Researcher: The target is ADP-ribose 1''-phosphate phosphatase from Mucoromycota: MPFEFEEIQGDLFRDPEPTDSLAHCVSEDLSMNKGIATLFNRAFGQVSHLRSQRCGPGEVAYLTVPGTDPPRHIFYLITKQRYFHKPTRDNFASALRNLRRLCEELGVTSLAVPRIGSGMDRLPKEWVERQIMLAFDGWEGRMRMYYLE

The starting binder is a nanobody, numbered sequentially along its chain: QVQLVETGGGLVQPGGSLRLSCTASGFTFSEYYMNWVRQAPGKGLEWLSGIGPDLGYTSYADSVKGRFTISRDNAKNTLYLQMNSLQPDDTAVYFCARNGGTRGRDPFSALDYWGQGTQVTVSS

A model of the two together, with the target as the first chain:
Amino acid sequence: MPFEFEEIQGDLFRDPEPTDSLAHCVSEDLSMNKGIATLFNRAFGQVSHLRSQRCGPGEVAYLTVPGTDPPRHIFYLITKQRYFHKPTRDNFASALRNLRRLCEELGVTSLAVPRIGSGMDRLPKEWVERQIMLAFDGWEGRMRMYYLE
Amino acid sequence: QVQLVETGGGLVQPGGSLRLSCTASGFTFSEYYMNWVRQAPGKGLEWLSGIGPDLGYTSYADSVKGRFTISRDNAKNTLYLQMNSLQPDDTAVYFCARNGGTRGRDPFSALDYWGQGTQVTVSS
Repeated sequence: MPFEFEEIQGDLFRDPEPTDSLAHCVSEDLSMNKGIATLFNRAFGQVSHLRSQRCGPGEVAYLTVPGTDPPRHIFYLITKQRYFHKPTRDNFASALRNLRRLCEELGVTSLAVPRIGSGMDRLPKEWVERQIMLAFDGWEGRMRMYYLE
Repeated sequence: QVQLVETGGGLVQPGGSLRLSCTASGFTFSEYYMNWVRQAPGKGLEWLSGIGPDLGYTSYADSVKGRFTISRDNAKNTLYLQMNSLQPDDTAVYFCARNGGTRGRDPFSALDYWGQGTQVTVSS
């Protein structure tokens, strides 16, 4: 089955399926004090555990949350060193490849994400979508990108 | 040393209500996703509900949705489970458990510290 990607107008913290894993971009310092990262921190917390994973730019930290079978995972793509930096294109692309690999390792087949790479990170939307399609080419799952208007 | 201590269990009649409490110590309670899990006599573990650091981020198993309410008071380092409309098959030991993050695909392997449990018995 090919990788399925779609954009959905909706609330990332309400509208995904209960079994959808979540992913978003953060800095290595895990400050999560701006943008949608503040909502992830309020929802799931555990910054000390995330820091213990010692992920740097291009890598992915994650939490596992019970309540479904298989369990839901929350992925933190480390795309920059400090919260006030911008990600490099190489680090963003590397983080997506590492996310794909983790999804296969953990048995994840459905992801819900915000508009990653845009906003404060200022990566072009079309380039971000191309990198998603490249990293997830051949992955037997779906990604839904949620946005609010 | 992380500790979780459940209280509030007991004997209740069918249709009744109980409120369980879990007092946490040895860690920054307000930073952790917290859970309730139960084990009925002779059965495996059943996850019931979870709550993030922010009170608006809760989830429930279908078996308890609408009857049980998870909440927390971060100032008192206490997790709560309000249980309404209790039935005999809710009889179990109820555990408070802390989410530890990552460690594989088993939903219960994500729970790193558990309380010793409190017995809830629903009987006439």

How does it sit?

Modeller: Every structure and binding outcome here is computed, not measured. CDR1 lies against target F44, Q46 and V65, while CDR2 covers target F13 and R42 through G45. CDR3 reaches target H49, T64, P66 and L106, and framework W47 rests on target P66 and G67.

Researcher: Is the G100→Q design a stronger or weaker binder than the start?

Modeller: Much weaker, by prediction. In CDR3, the G100 backbone hydrogen-bonds to target H49. With glutamine, the nanobody cannot be placed reliably, so crowding is only a guess.

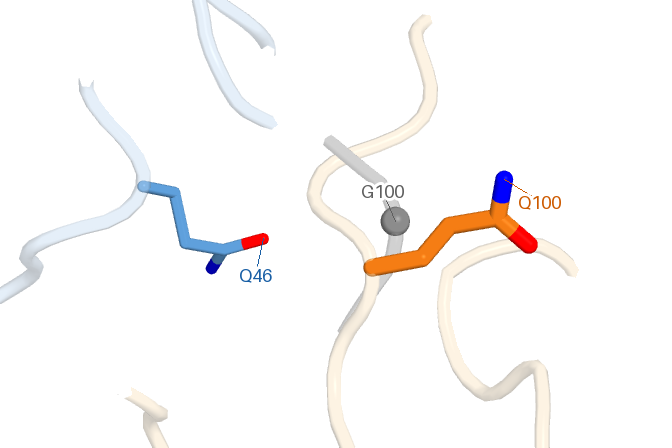
G100→Q beside target Q46, with the old side chain gray, the new one orange and target residues blue. Here and below, any dashes link polar atoms that lie close in one sampled model; the text goes by what most predictions agree on, which may be fewer bonds.

Researcher: Is Y33→F/N35→E likely to hurt the interaction?

Modeller: Yes, it is expected to hurt badly. In CDR1, Y33 lies against target F44 and V65, while N35 grazes target P66. No dependable binding arrangement emerges afterward, and either the missing hydroxyl or the added charge could be responsible.

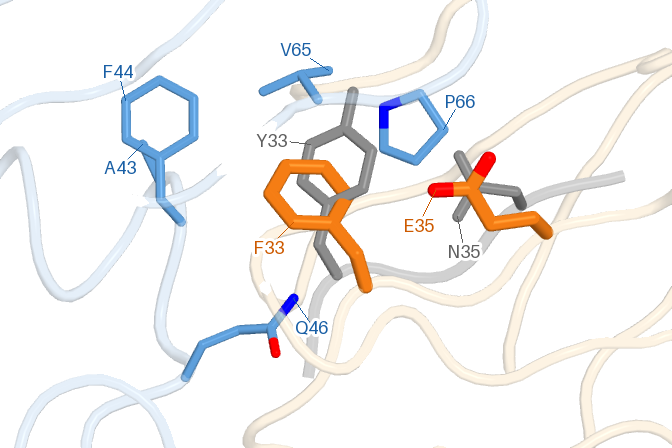
Y33→F/N35→E with target F44, Q46, V65 and P66.

Researcher: What does Y57→H do to affinity?

Modeller: It sharply lowers predicted affinity. Both rings at this CDR2 position meet target F13 and A43, so the contacts don't explain it. Perhaps the smaller, more polar histidine suits that hydrophobic patch poorly.

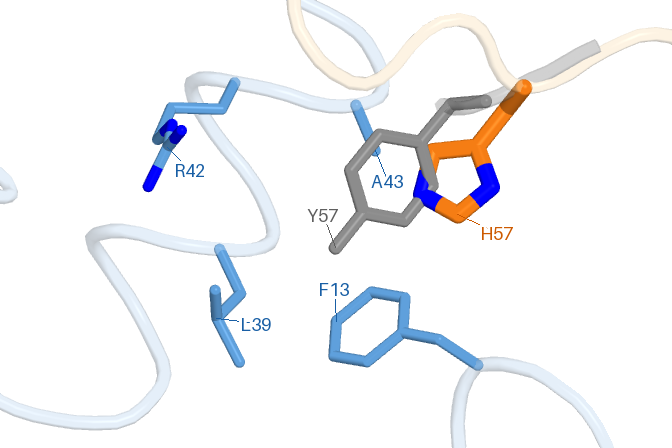
Y57→H with target F13, L39, R42 and A43.

Researcher: Does R103→G do anything to binding?

Modeller: Yes, it strengthens modelled binding and is carried forward. R103 in CDR3 has no consistent partner, whereas the glycine backbone hydrogen-bonds to target T64. Shedding the long side chain may let the loop settle closer.

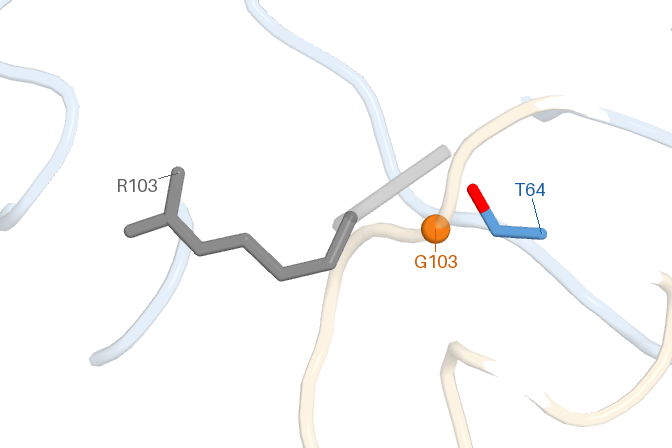
R103→G beside target T64.

Researcher: Is G100→V/R105→S stronger or weaker than the best design so far?

Modeller: Far weaker, as modelled. Binder position 100 skims target Q46 and H49 either way. R105, however, hydrogen-bonds to the target backbone at E104 and E105 and leans on target L106, contacts the short serine loses. That may matter, but the substitutions aren't separated.

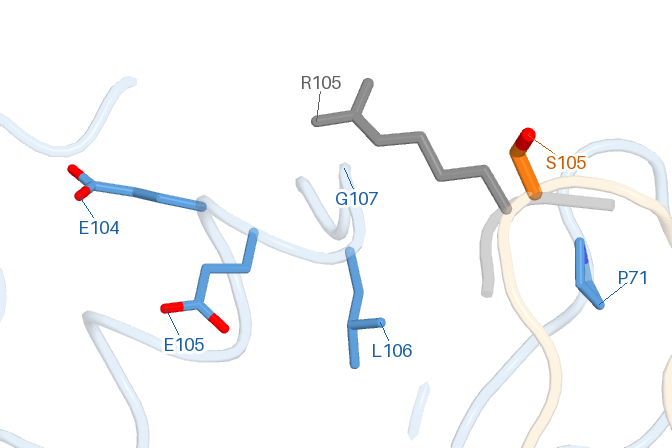
R105→S with target P71, E104, E105 and L106.

Researcher: Is G101→F likely to harm binding?

Modeller: Yes, the prediction is weaker binding. G101 in CDR3 shares a backbone hydrogen bond with target T64. Phenylalanine loses it and only brushes target H49 and T64, so its bulk seems to earn little.

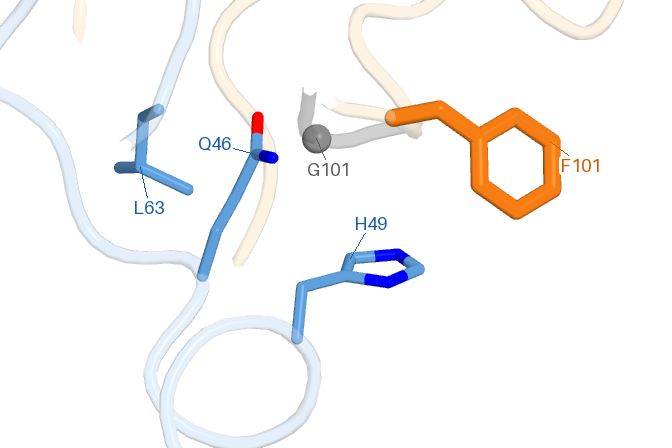
G101→F with target Q46, H49 and L63.

Researcher: How does A110→S affect affinity?

Modeller: It raises computed affinity and joins R103→G in the best design so far. Serine keeps this CDR3 position against target T64 and adds a hydrogen bond to that residue's backbone, a plausible benefit of a small hydroxyl. Binder N99 also gains a bond to target Q46, though binder T102 loses one to target H49.

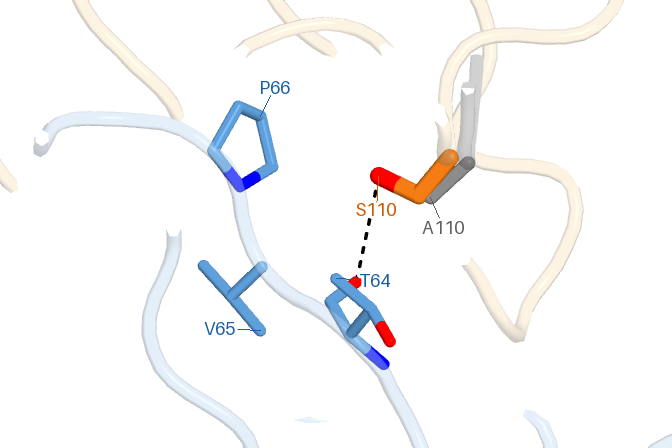
A110→S with target T64, V65 and P66.

Researcher: Does E31→D change binding at all?

Modeller: Not really; it is predicted to be neutral and isn't kept. The shorter CDR1 side chain loses a hydrogen bond to target S48, apparently a dispensable one, while the backbone bond to target Q46 survives.

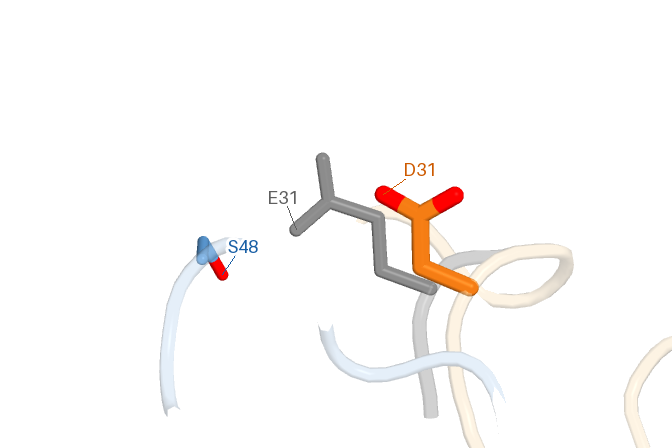
E31→D beside target S48.

Researcher: Does Y57→I make a stronger or weaker binder?

Modeller: Weaker, by prediction. Tyrosine now rests against target R42 and A43; isoleucine meets target F13 and A43 instead, and binder S110 loses its hydrogen bond. A branched side chain may cover this surface less well than a broad ring.

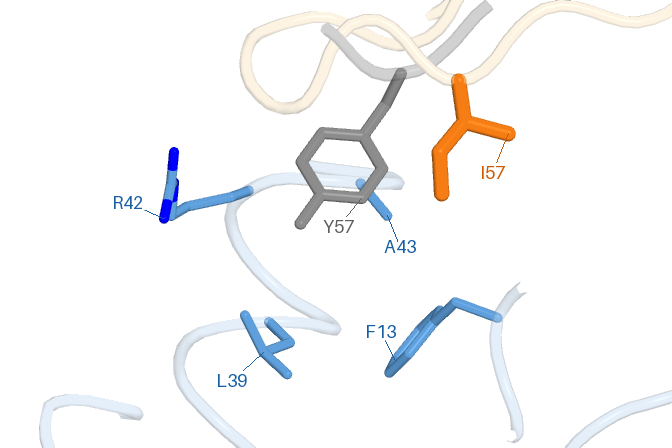
Y57→I with target F13, L39, R42 and A43.

Researcher: Would G103→F hurt the interaction?

Modeller: Yes, it is expected to. The glycine's backbone bond to target T64 gives way to a glancing contact. Since arginine also fares worse than glycine, this position probably needs smallness or flexibility.

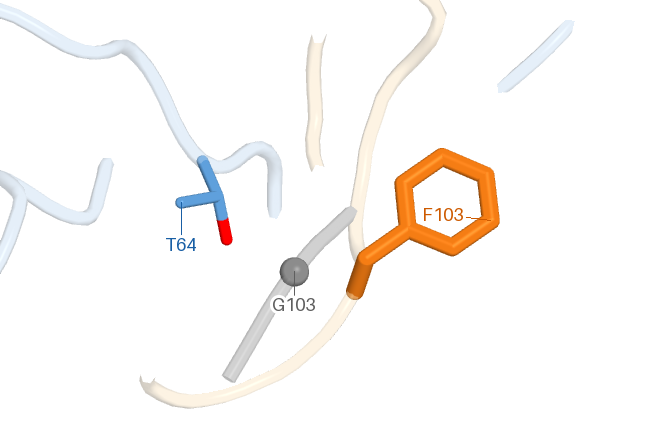
G103→F beside target T64.

Researcher: What does Y57→F/G101→L do to affinity?

Modeller: It raises predicted affinity, and both substitutions are kept. F57 retains tyrosine's contacts with target R42 and A43 and adds target F13, a natural partner for a nonpolar ring. L101 gives up glycine's bond to target T64 and just grazes target H49, while binder T102 gains hydrogen bonds to that histidine. Neither substitution can take sole credit, but the backbone bond at binder position 101 appears replaceable.

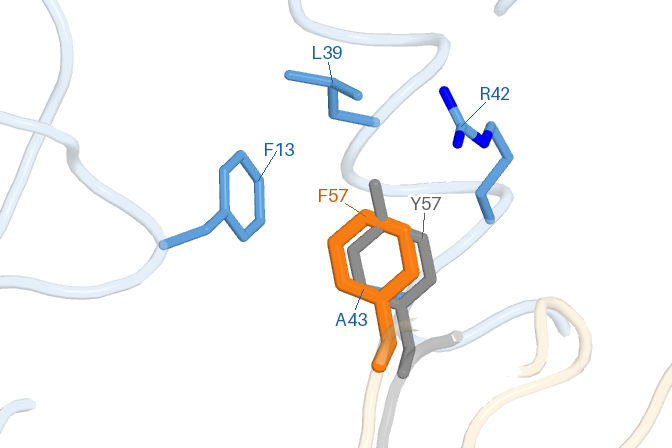
Y57→F with target F13, L39, R42 and A43.

Researcher: Does D54→G have any effect on binding?

Modeller: Nothing meaningful in the prediction, so D54 stays. This CDR2 aspartate nestles against target R42 and forms a salt bridge with it; glycine keeps only their backbone hydrogen bond. The charge pair may add little, as often happens at protein surfaces.

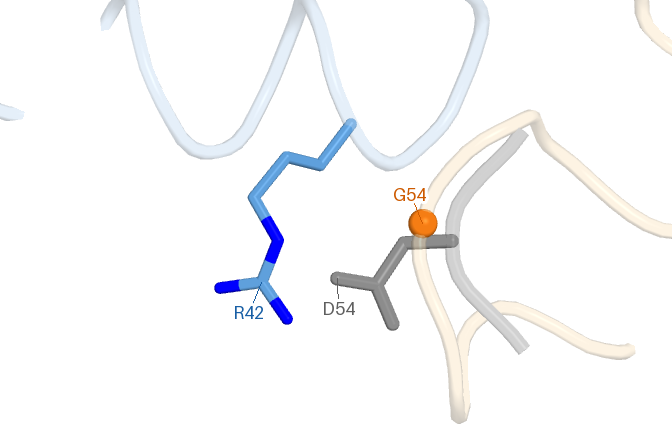
D54→G beside target R42.

Researcher: Is D106→Y stronger or weaker than the best design so far?

Modeller: Neither; it is modelled as about on par and isn't adopted. Both residues at this CDR3 position scarcely reach target P71. Neighboring binder residues gain one hydrogen bond and lose another, which may balance out.

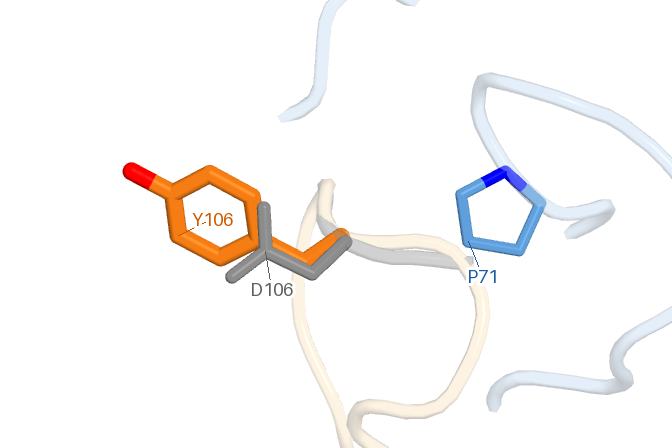
D106→Y beside target P71.

Researcher: Is F57→I likely to hurt?

Modeller: Yes, predicted binding falls steeply. Isoleucine keeps the contacts with target F13 and A43 but misses target R42. Together with the earlier histidine and isoleucine designs, this suggests a six-membered aromatic ring fits best.

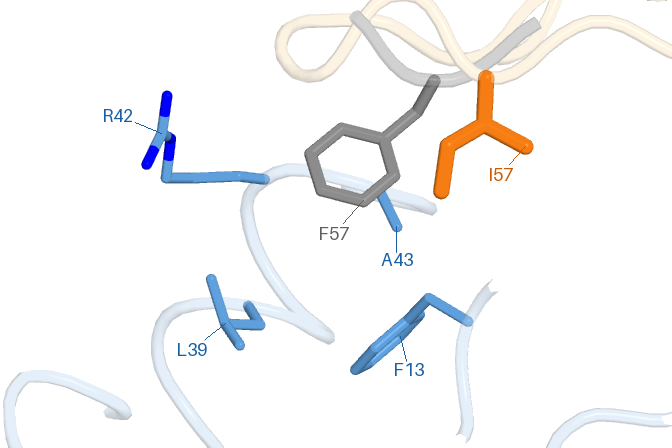
F57→I with target F13, L39, R42 and A43.

Researcher: What happens to affinity with P53→G/N99→T?

Modeller: Computed affinity drops greatly. P53 in CDR2 sits against target F44 and G45, and N99 in CDR3 hydrogen-bonds to target Q46 and T64. Both replacements make only faint contact. Losing proline's rigidity, asparagine's reach or both could explain it.

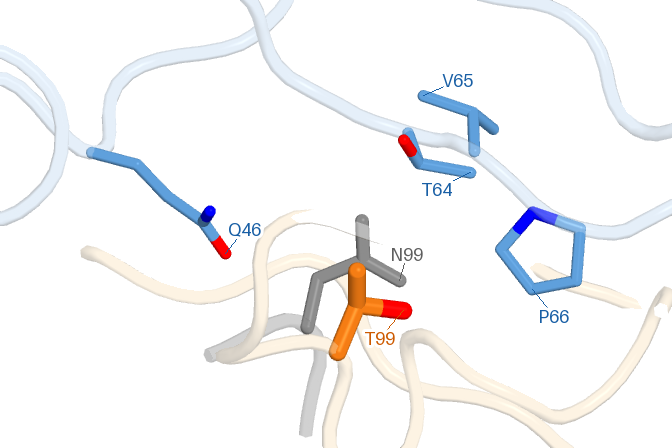
N99→T with target Q46, T64, V65 and P66.

Researcher: Does G52→W/G104→T do anything to binding?

Modeller: Yes, it severely weakens modelled binding. Both glycines touch the target lightly, as does the new T104 in CDR3. W52 in CDR2 presses against target F44 and V65, while binder Y33 loses target F44 and binder E31 and Y32 lose contacts with target Q46. Tryptophan may displace CDR1, though its effect isn't isolated.

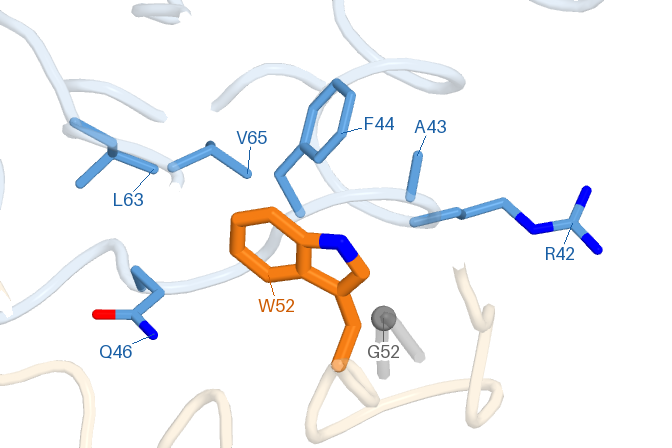
G52→W with target R42, A43, F44, Q46 and V65.

Researcher: Is the S110→F design stronger or weaker?

Modeller: Much weaker, by prediction. Phenylalanine spreads over target T64, V65, P66 and P71 but cannot make serine's hydrogen bond, and binder Y33, P53 and F57 each lose a contact. With alanine and serine both accommodated, the bulk probably unsettles the wider interface.

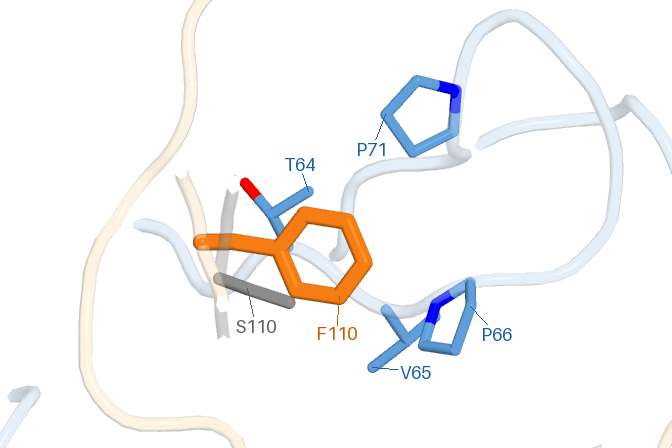
S110→F with target T64, V65, P66 and P71.

Researcher: Would N35→Q harm the interaction?

Modeller: Yes, a large loss is predicted. Both amides touch target P66, but binder Y33 and T102 lose hydrogen bonds, and binder F57 slips off target R42. One extra methylene may be enough to shift the fit.

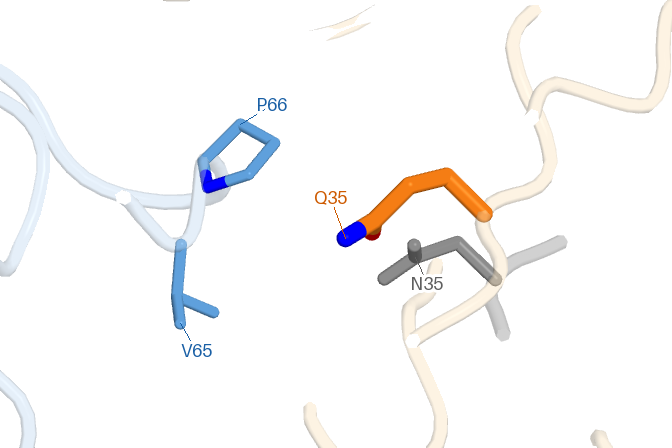
N35→Q with target V65 and P66.

Researcher: Which design is best overall?

Modeller: The one carrying Y57→F/G101→L/R103→G/A110→S, which has a confidently modelled interface and is predicted to bind far better than the start: QVQLVETGGGLVQPGGSLRLSCTASGFTFSEYYMNWVRQAPGKGLEWLSGIGPDLGFTSYADSVKGRFTISRDNAKNTLYLQMNSLQPDDTAVYFCARNGLTGGRDPFSSLDYWGQGTQVTVSS

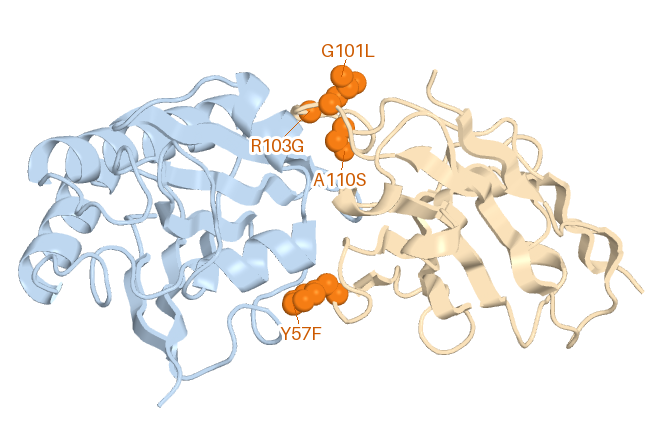
The whole final complex, with the target pale blue, the binder pale orange and side chains that differ from the start as orange spheres.

Researcher: What does this target want from a binder?

Modeller: The predictions favor a CDR3 that hydrogen-bonds along the target strand from Y62 to T64, using binder N99, T102, glycine at 103 and a small hydroxyl at 110, with R105 reaching the backbone of target E104 and E105. They also favor a six-membered aromatic ring at binder position 57, against target F13, R42 and A43, with the best result from phenylalanine paired with binder L101. Binder Y33, N35 and P53 appear worth preserving around target F44, V65 and P66, while the acidic side chains at binder positions 31, 54 and 106 look negotiable.

On the binder, they disfavor histidine or isoleucine at 57, glutamine at 35 or 100, and phenylalanine at 101, 103 or 110. A close backbone fit seems to count for more than extra bulk.